Mutating a minibinder against a SnoaL-like protein

The target was a SnoaL-like domain-containing protein from Xanthobacteraceae.

Target sequence: MDNATIISQLYESFARGDVTAVLERLDPAVEWFEAEGYPAVGGRHVGHAGVVEALSRVAADWDQLALIPDRFVAQDNCVIVLGVVSGSYRASRKSFRSRFAHEWLLRNGLVTLWRAHLDTALVREATTG

Starting binder: MGMSIEELRRLIKKLIRMLKENRDKFSPSRKKFIKSLIRFLVKKLVKKTGDPELYPIVEKLIA

Folding the sequences together gives this model.
């Protein structure tokens, strides 16, 4: 199974709430980079523990999170995914919608790095009020 | 994989508490997402402790 197919299947798993399938694709020492300006979770998270903590905090704070990929670009051990992410902040009930870029690095079919880029100003605006 | 028993227990307890404290406020899909995180961690904990009775105990708590 090539890297682009592996990553495409992860977005399908996220969409149906099957996070176990996603976590099982992550190397035990994975580096998981939420966009630096993302409230509460921005920055580097390491290993399965770090990823679970980041995902749990996002799930606690945000409703109706949707990741809709629309382009996959694969080269060597890297897959770049472009798309739209949206969500509603639970406390303010405000929503955001942003284009995203995700960098995925793989080795032997396991994810060693994930890094997110999006418009964190839009995300932060959703947390006000 | 690289998580200690103590770390697994801590995260499982935290996530169960999150579900219980927000049971009426979380959407069905958000509950499913959090339950999936819990089930991943329980699987690892059972492997490390050899205690499969954790499965039904946790499923009852997150039902």
């Amino acid at each position: 199974m090539d890297n682009a197919t592996i990553i495409s299947q992860l977005y399908e798993s996220f969409a149906r709430g099957d996070v176990t399938a996603v976590l099982e694709r992550l190397d035990p020492a994975v580096e998981w980079f939420e966009a630096e300006g993302y409230p509460a979770v921005g920055g580097r998270h390491v290993g399965h523990a770090g990823v679970v903590e980041a995902l749990s905090r996002v799930a606690a704070d945000w409703d109706q999170l949707a990741l809709i990929p629309d382009r996959f670009v694969a080269q060597d051990n890297c897959v770049i995914v472009l798309g739209v992410v949206s969500g509603s902040y639970r406390a303010s009930r405000k929503s955001f919608r942003s284009r995203f870029a995700h960098e995925w690095l793989l080795r032997n079919g396991l994810v060693t790095l994930w890094r997110a880029h999006l418009d964190t100003a839009l995300v932060r605006e959703a947390t006000t009020g | 994989m690289g998580m200690s028993i103590e770390e697994l227990r801590r995260l499982i307890k935290k996530l169960i508490r999150m579900l219980k404290e927000n049971r009426d406020k979380f959407s069905p899909s958000r509950k499913k997402f959090i339950k999936s995180l819990i089930r991943f961690l329980v699987k690892k904990l059972v492997k490390k402790t050899g205690d499969p009775e954790l499965y039904p105990i946790v499923e009852k708590l997150i039902a």

All structures and effects on binding described here were computed, and none was tested experimentally.

The first step made Met1His, Gly2Glu, Met18Leu and Pro52Glu in the binder, and the prediction was weaker binding. Met18, in the first helix, had rested against target Ser56 and Ala60, whereas the leucine met target Arg90 in a shifted pose. No single mutation could be blamed. Only improvements were carried forward, so the starting sequence remained the working design.

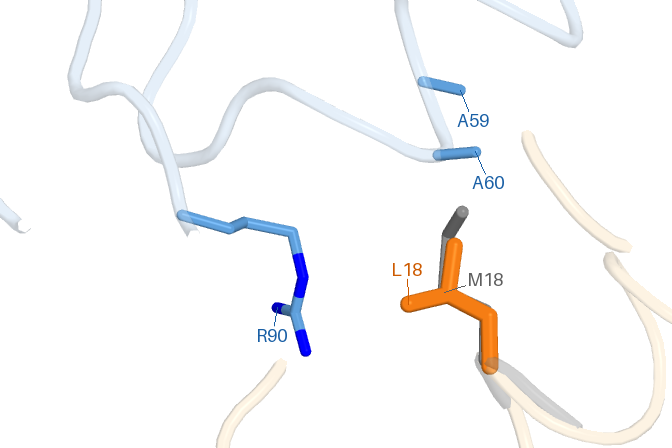
Met18Leu near target Ala59, Ala60 and Arg90, with the old binder laid onto the new pose, the old side chain gray, the new one orange and target residues blue. Here and below, any dashes link polar atoms that lie close in one sampled model; the discussion ignores those that don't recur across predictions.

Versus the working design, Glu7Arg, Arg10His, Asn22Lys and Ser36Arg together were predicted to bind far worse. Ser36, in the second helix, had hydrogen-bonded to target Val19 and Thr20; arginine bonded to the backbone of target Gly17 instead, perhaps too long for the close fit serine allowed. Position 10 also lost its salt bridge to target Glu53, and position 22 its hydrogen bond to target Arg90.

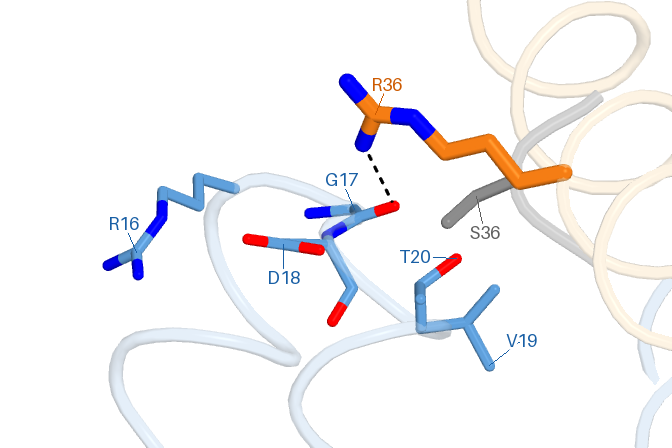
Ser36Arg beside target Gly17, Val19 and Thr20.

When the next step made Arg10Lys, Leu37Phe and Leu41Met, predicted binding went down. Lysine kept the positive charge but not the bridge to target Glu53. In the second helix, Phe37 covered the same target residues as leucine and Met41 added target Ala49, but neighboring binder residues lost hydrogen bonds to the target backbone, possibly a sign of crowding.

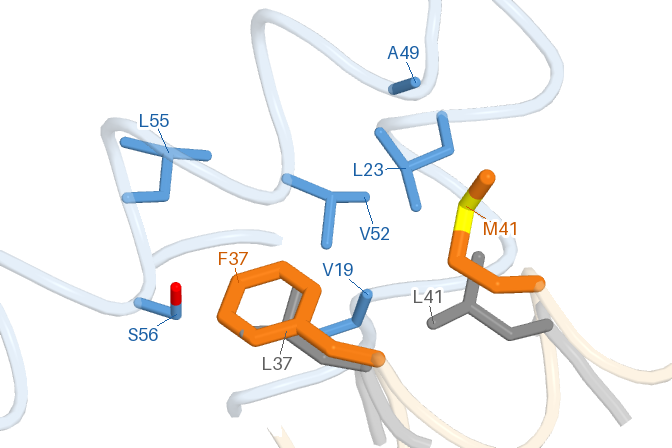
Leu37Phe and Leu41Met with target Val19, Ala49, Val52 and Leu55.

The Arg10Gln, Leu11Ile and Phe33Leu variant bound far worse, according to the model. Neutral glutamine lost the bridge to target Glu53, and branched Ile11 gave up leucine's packing against target Ala49 and Glu53. Phe33 had spanned a hydrophobic target patch of Phe14, Val19, Leu55 and Ala59, of which the smaller leucine reached only Phe14 and Val19.

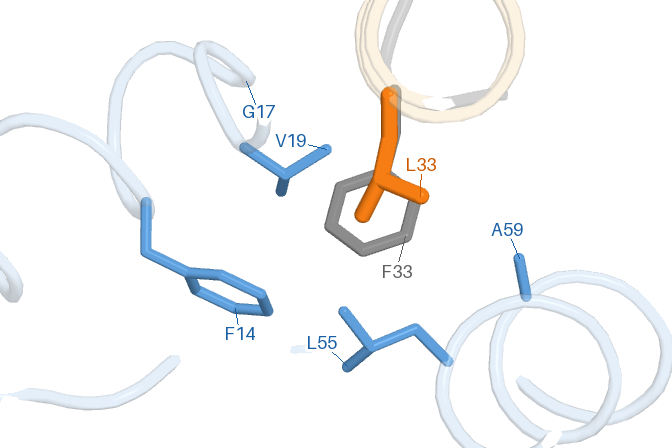
Phe33Leu among target Phe14, Val19, Leu55 and Ala59.

With Leu11Tyr, Leu15Gln, Ile34Val and Phe40Tyr introduced, the computed affinity fell sharply. The binder could not be placed reliably on the target, so there were no new contacts to interpret. Added bulk or polarity at hydrophobic positions may have disturbed either the interface or the binder's own fold.

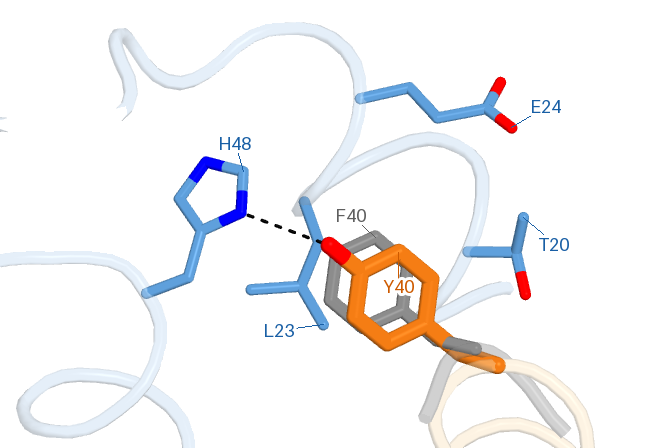
Phe40Tyr with target Thr20, Leu23, Glu24 and His48.

Applied to the working design, Leu11Lys, Lys14Ala and Phe40Tyr strongly disfavored binding in the model. Lys11 traded leucine's packing for a salt bridge to target Glu53. Phe40 had lain against target Thr20, Leu23, Glu24 and His48, while tyrosine kept only Leu23 and added Val52, suggesting that its hydroxyl was awkward to accommodate. Binder Ser36 also lost some of its hydrogen bonding to target Thr20.

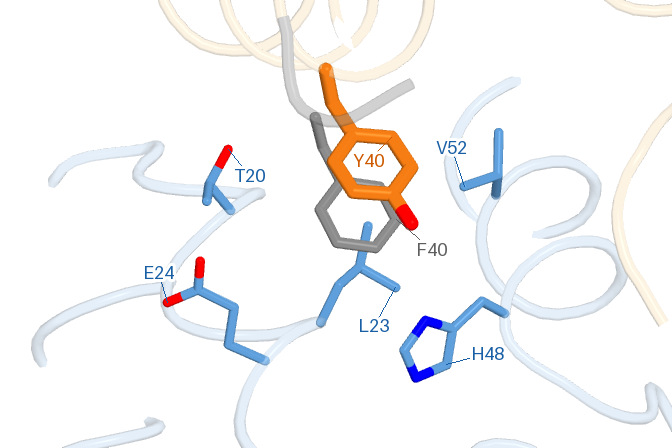
Phe40Tyr with target Leu23, His48 and Val52.

For Met18Leu alone, the prediction was essentially unchanged binding. Leucine kept target Ala60 and let go of Ser56, so that contact seemed dispensable, and this mutation by itself did not account for the first step's result. It was not retained.

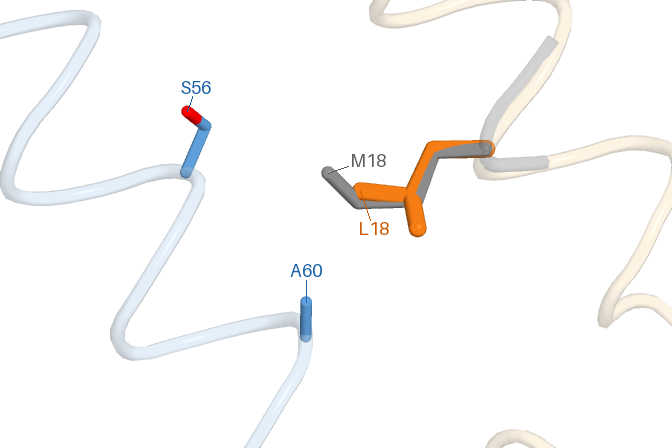
Met18Leu beside target Ser56 and Ala60.

Compared with the working design, Arg30Tyr, Phe33Leu and Leu41Ile were expected to bind far worse. Arg30, early in the second helix, had hydrogen-bonded to the backbone of target Ala59 and Trp62 and paired with target Asp63. Tyrosine packed broadly there and bonded to the backbone of target Leu65, but offered no charge. Ile41 still met target Val52, while Leu33 touched only target Val19.

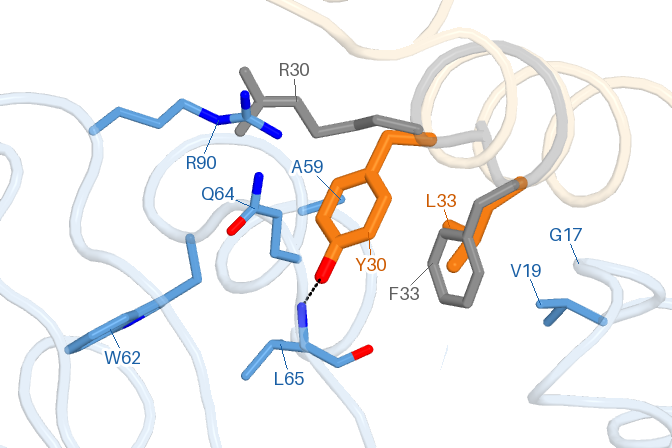
Arg30Tyr and Phe33Leu with target Val19, Ala59, Trp62 and Leu65.

When Met1Leu, Phe26Pro and Leu37Met were made, predicted binding went up, and this became the working design. The contacts did not readily explain why. Leu1 and the loop residue Pro26 had no lasting contact with the target, and Met37 kept target Val19 and Leu55 but lost Val52 and Ser56. Elsewhere, binder Met18 reached target Ala59 and binder Lys32 reached target Gly17, so the helices may have settled more favorably.

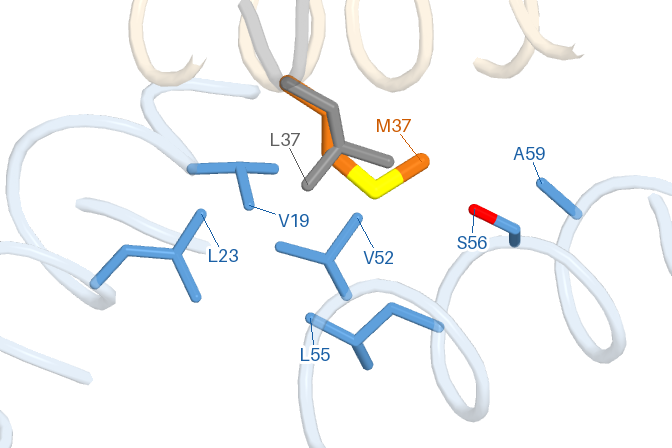
Leu37Met among target Val19, Val52, Leu55 and Ser56.

The Arg10Val, Arg30Phe and Leu41Phe variant was predicted to bind far worse. The new rings found surfaces to lie on, Phe30 against target Ala59 and Ala60, and Phe41 against target His48 and Val52. However, position 10 lost its bridge to target Glu53 and position 30 its hydrogen bond to the backbone of target Ala59. Extra hydrophobic contact was apparently a poor substitute.

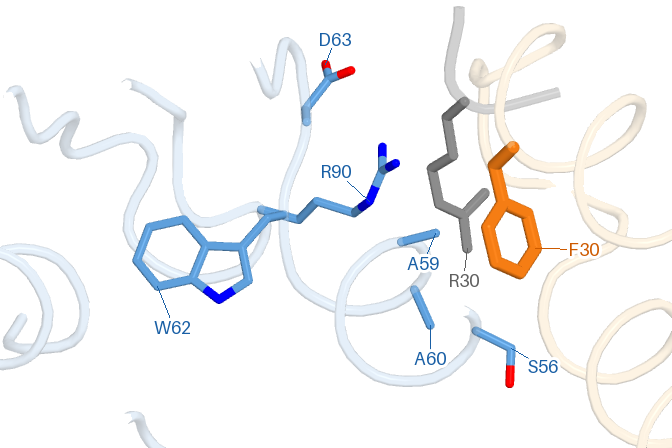
Arg30Phe near target Ala59, Ala60 and Asp63.

With Ile34Ala, Met37Leu, Leu41Trp and Lys43Tyr introduced in the second helix, modeled affinity dropped steeply, and no trustworthy pose emerged. Tyrosine could not reproduce the salt bridge from Lys43 to target Glu24, and tryptophan may have been too large where Leu41 had met target Val52.

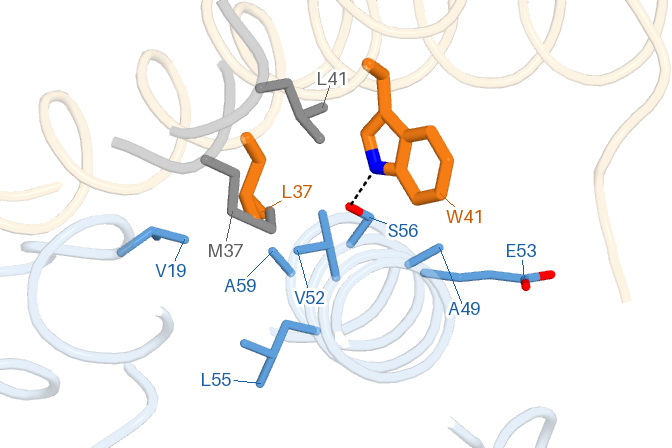
Met37Leu and Leu41Trp with target Val19, Val52 and Leu55.

Applied alone, Phe33Met was about neutral for predicted binding and was not kept. Methionine lost target Phe14 but still reached Val19, Leu55 and Ala59, and binder Met37 picked up target Val52. A flexible hydrophobic chain seemed able to stand in for the ring.

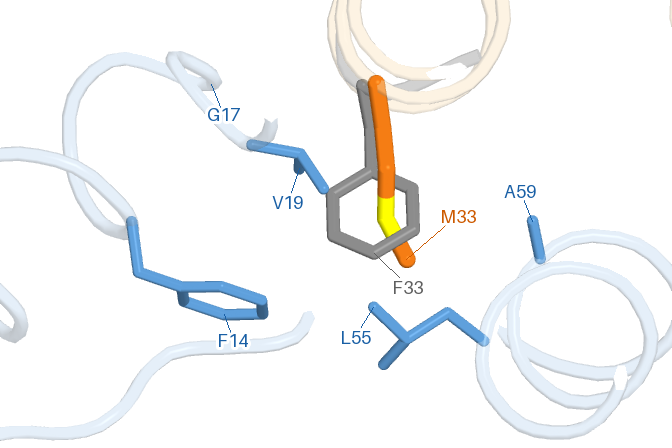
Phe33Met with target Phe14, Val19, Leu55 and Ala59.

For Leu1His, Lys25Ser, Pro26Phe and Phe33Met together, the prediction was stronger binding, and all four entered the working design. Ser25 hydrogen-bonded to target Arg90 and removed a positive charge from near target Arg93, while the restored Phe26 lay against that same Arg90. His1 grazed target Pro28, and Met33 here touched only target Val19. Since Phe33Met alone had been neutral, a better match to this basic patch was a plausible, though unisolated, explanation.

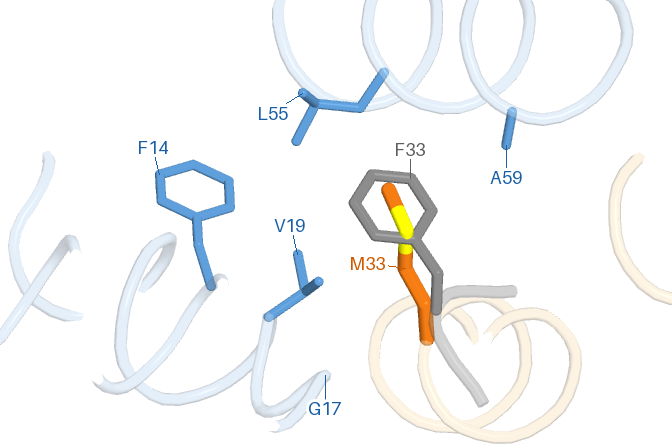
Phe33Met near target Phe14, Val19 and Ala59.

Versus this working design, Arg10His, Lys14Ile, Ile34Asp and Lys44Leu were computed to bind far worse. Binder Arg10 and Lys14 had both paired with target Glu53, and neither replacement did. The binder moved, bringing Ile14 onto target Ala60 and taking position 44 from target His48 to Ala49. Asp34 hardly met the target, though its charge may have unsettled the binder's own packing.

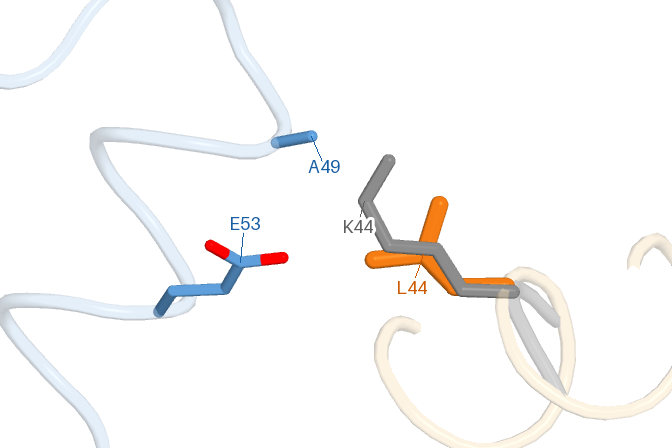
Lys44Leu near target Ala49 and Glu53, with the old binder laid onto the new pose.

When Arg30Lys was made on its own, predicted binding went up, and the mutation was carried forward. Lysine preserved the hydrogen bonds to the backbone of target Ala59 and Trp62 and added a salt bridge to target Asp63, despite lying near the target's positive Arg90. Arginine had made that bridge in the starting design, so lysine's advantage may have lain in how easily its compact charged tip fitted.

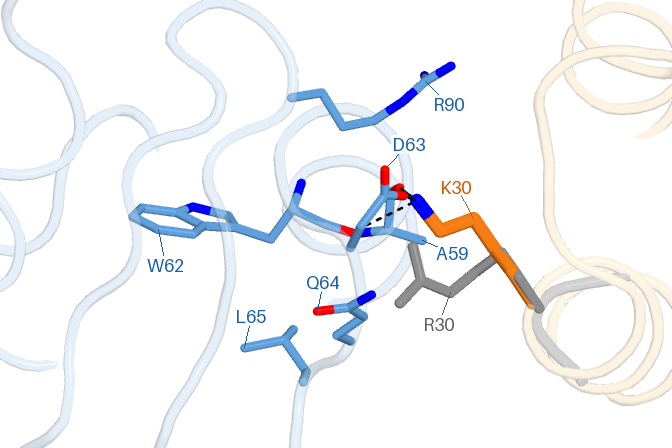
Arg30Lys with target Ala59, Trp62, Asp63 and Arg90.

The Phe40Leu variant bound far worse in the model. Leucine held on to target Thr20 and Leu23 but not Glu24 or His48. Back along the helix, binder Lys32 and Ser36 lost their hydrogen bonds to the backbone of target Arg16 and Val19, respectively. This lone mutation suggested that the ring both filled its own site and helped seat the second helix.

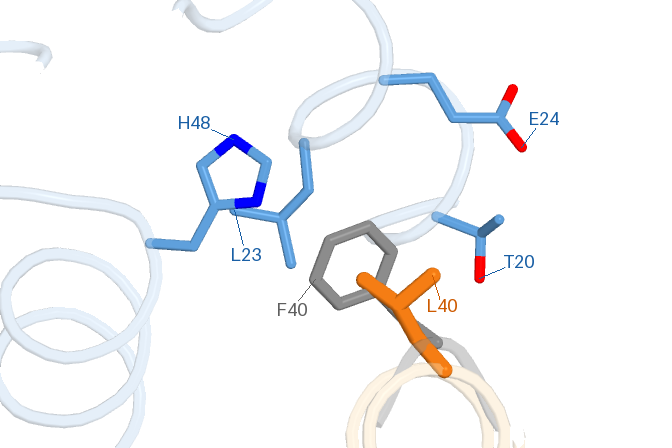
Phe40Leu among target Thr20, Leu23, Glu24 and His48.

With Arg10Asp, Met18Asn and Lys30Arg introduced, predicted affinity fell a long way. Asp10 lost the bridge to target Glu53 and may have repelled it, while the shorter, polar Asn18 only brushed target Ser56. Arg30 still paired with target Asp63 but lost the bond to the backbone of target Trp62.

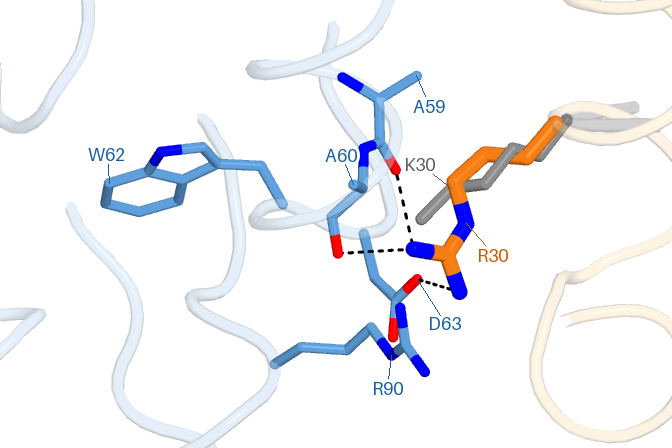
Lys30Arg near target Ala59, Trp62, Asp63 and Arg90.

Applied to the working design, Leu11Arg, Ser25Asn, Lys30Glu and Phe40Trp were predicted to disfavor binding strongly, leaving no dependable pose. Glutamate would presumably have been unwelcome beside target Asp63 and the nearby backbone carbonyls. Arginine and tryptophan also added charge or bulk where Leu11 and Phe40 had packed.

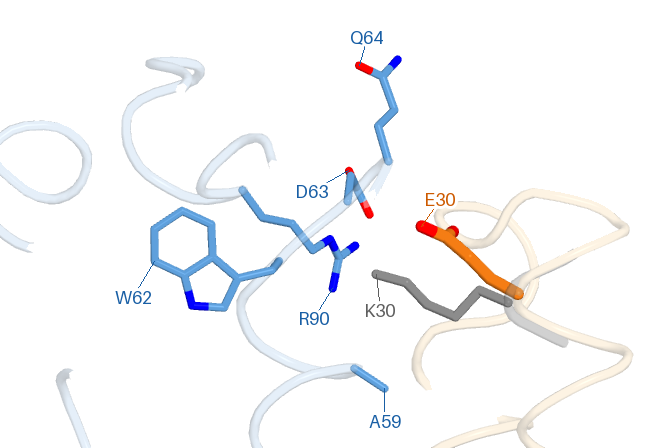
Lys30Glu near target Trp62, Asp63 and Arg90, with the variant laid onto the earlier design's pose.

For Met37Ile, the prediction was little change in binding, and the working design kept methionine. Isoleucine stayed against target Val19 and Val52 but no longer reached Leu55 or Ser56, suggesting some freedom in how this hydrophobic site was filled.

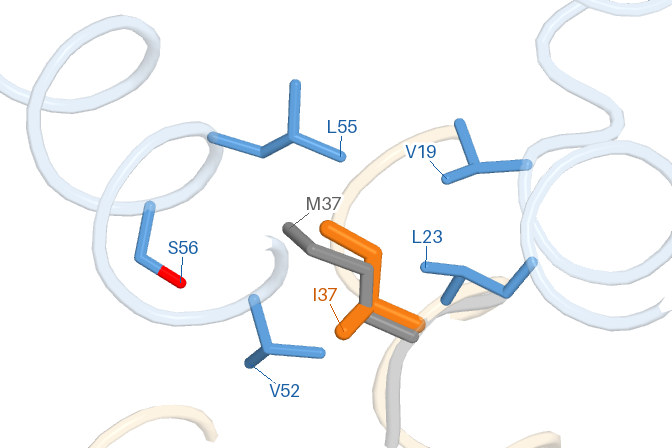
Met37Ile with target Val19, Val52, Leu55 and Ser56.

The best design overall carried Met1His, Lys25Ser, Arg30Lys, Phe33Met and Leu37Met. It was predicted to bind far better than the start, with a confidently modeled interface.

Final binder: HGMSIEELRRLIKKLIRMLKENRDSFSPSKKKMIKSMIRFLVKKLVKKTGDPELYPIVEKLIA

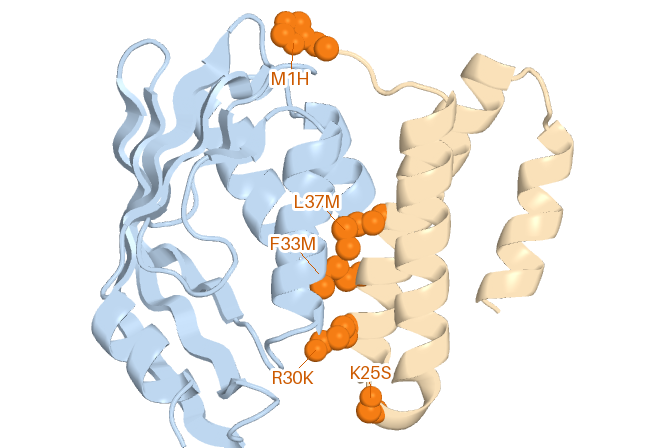
The whole final complex, with the target pale blue, the binder pale orange and side chains that differ from the start as orange spheres.

The predictions favored a binder whose second helix laid a hydrophobic face across target Val19, Leu23, Val52, Leu55 and Ala59. On the binder, the clearest requirement was phenylalanine at 40: leucine alone was very costly, and every combination containing tyrosine or tryptophan there fared badly. Position 33 accepted phenylalanine or methionine, with leucine seen only in poor combinations, and position 37 accepted methionine or isoleucine. Leucines at 11 and 41 and the small, hydrogen-bonding Ser36 seemed worth keeping, although none was changed alone.

Around that face, the predictions favored complementary polar groups: binder Lys30 toward target Asp63 and the adjacent backbone, binder Arg10 and Lys14 toward target Glu53, binder Lys43 toward target Glu24, and an uncharged Ser25 beside target Arg90. Of these, only lysine's advantage over arginine at 30 was isolated, but every variant lacking Arg10 did worse. The changes to avoid, on this computed evidence, were acidic or hydrophobic replacements at binder positions 10 and 30, charge at 11, and large side chains at 36 and 41.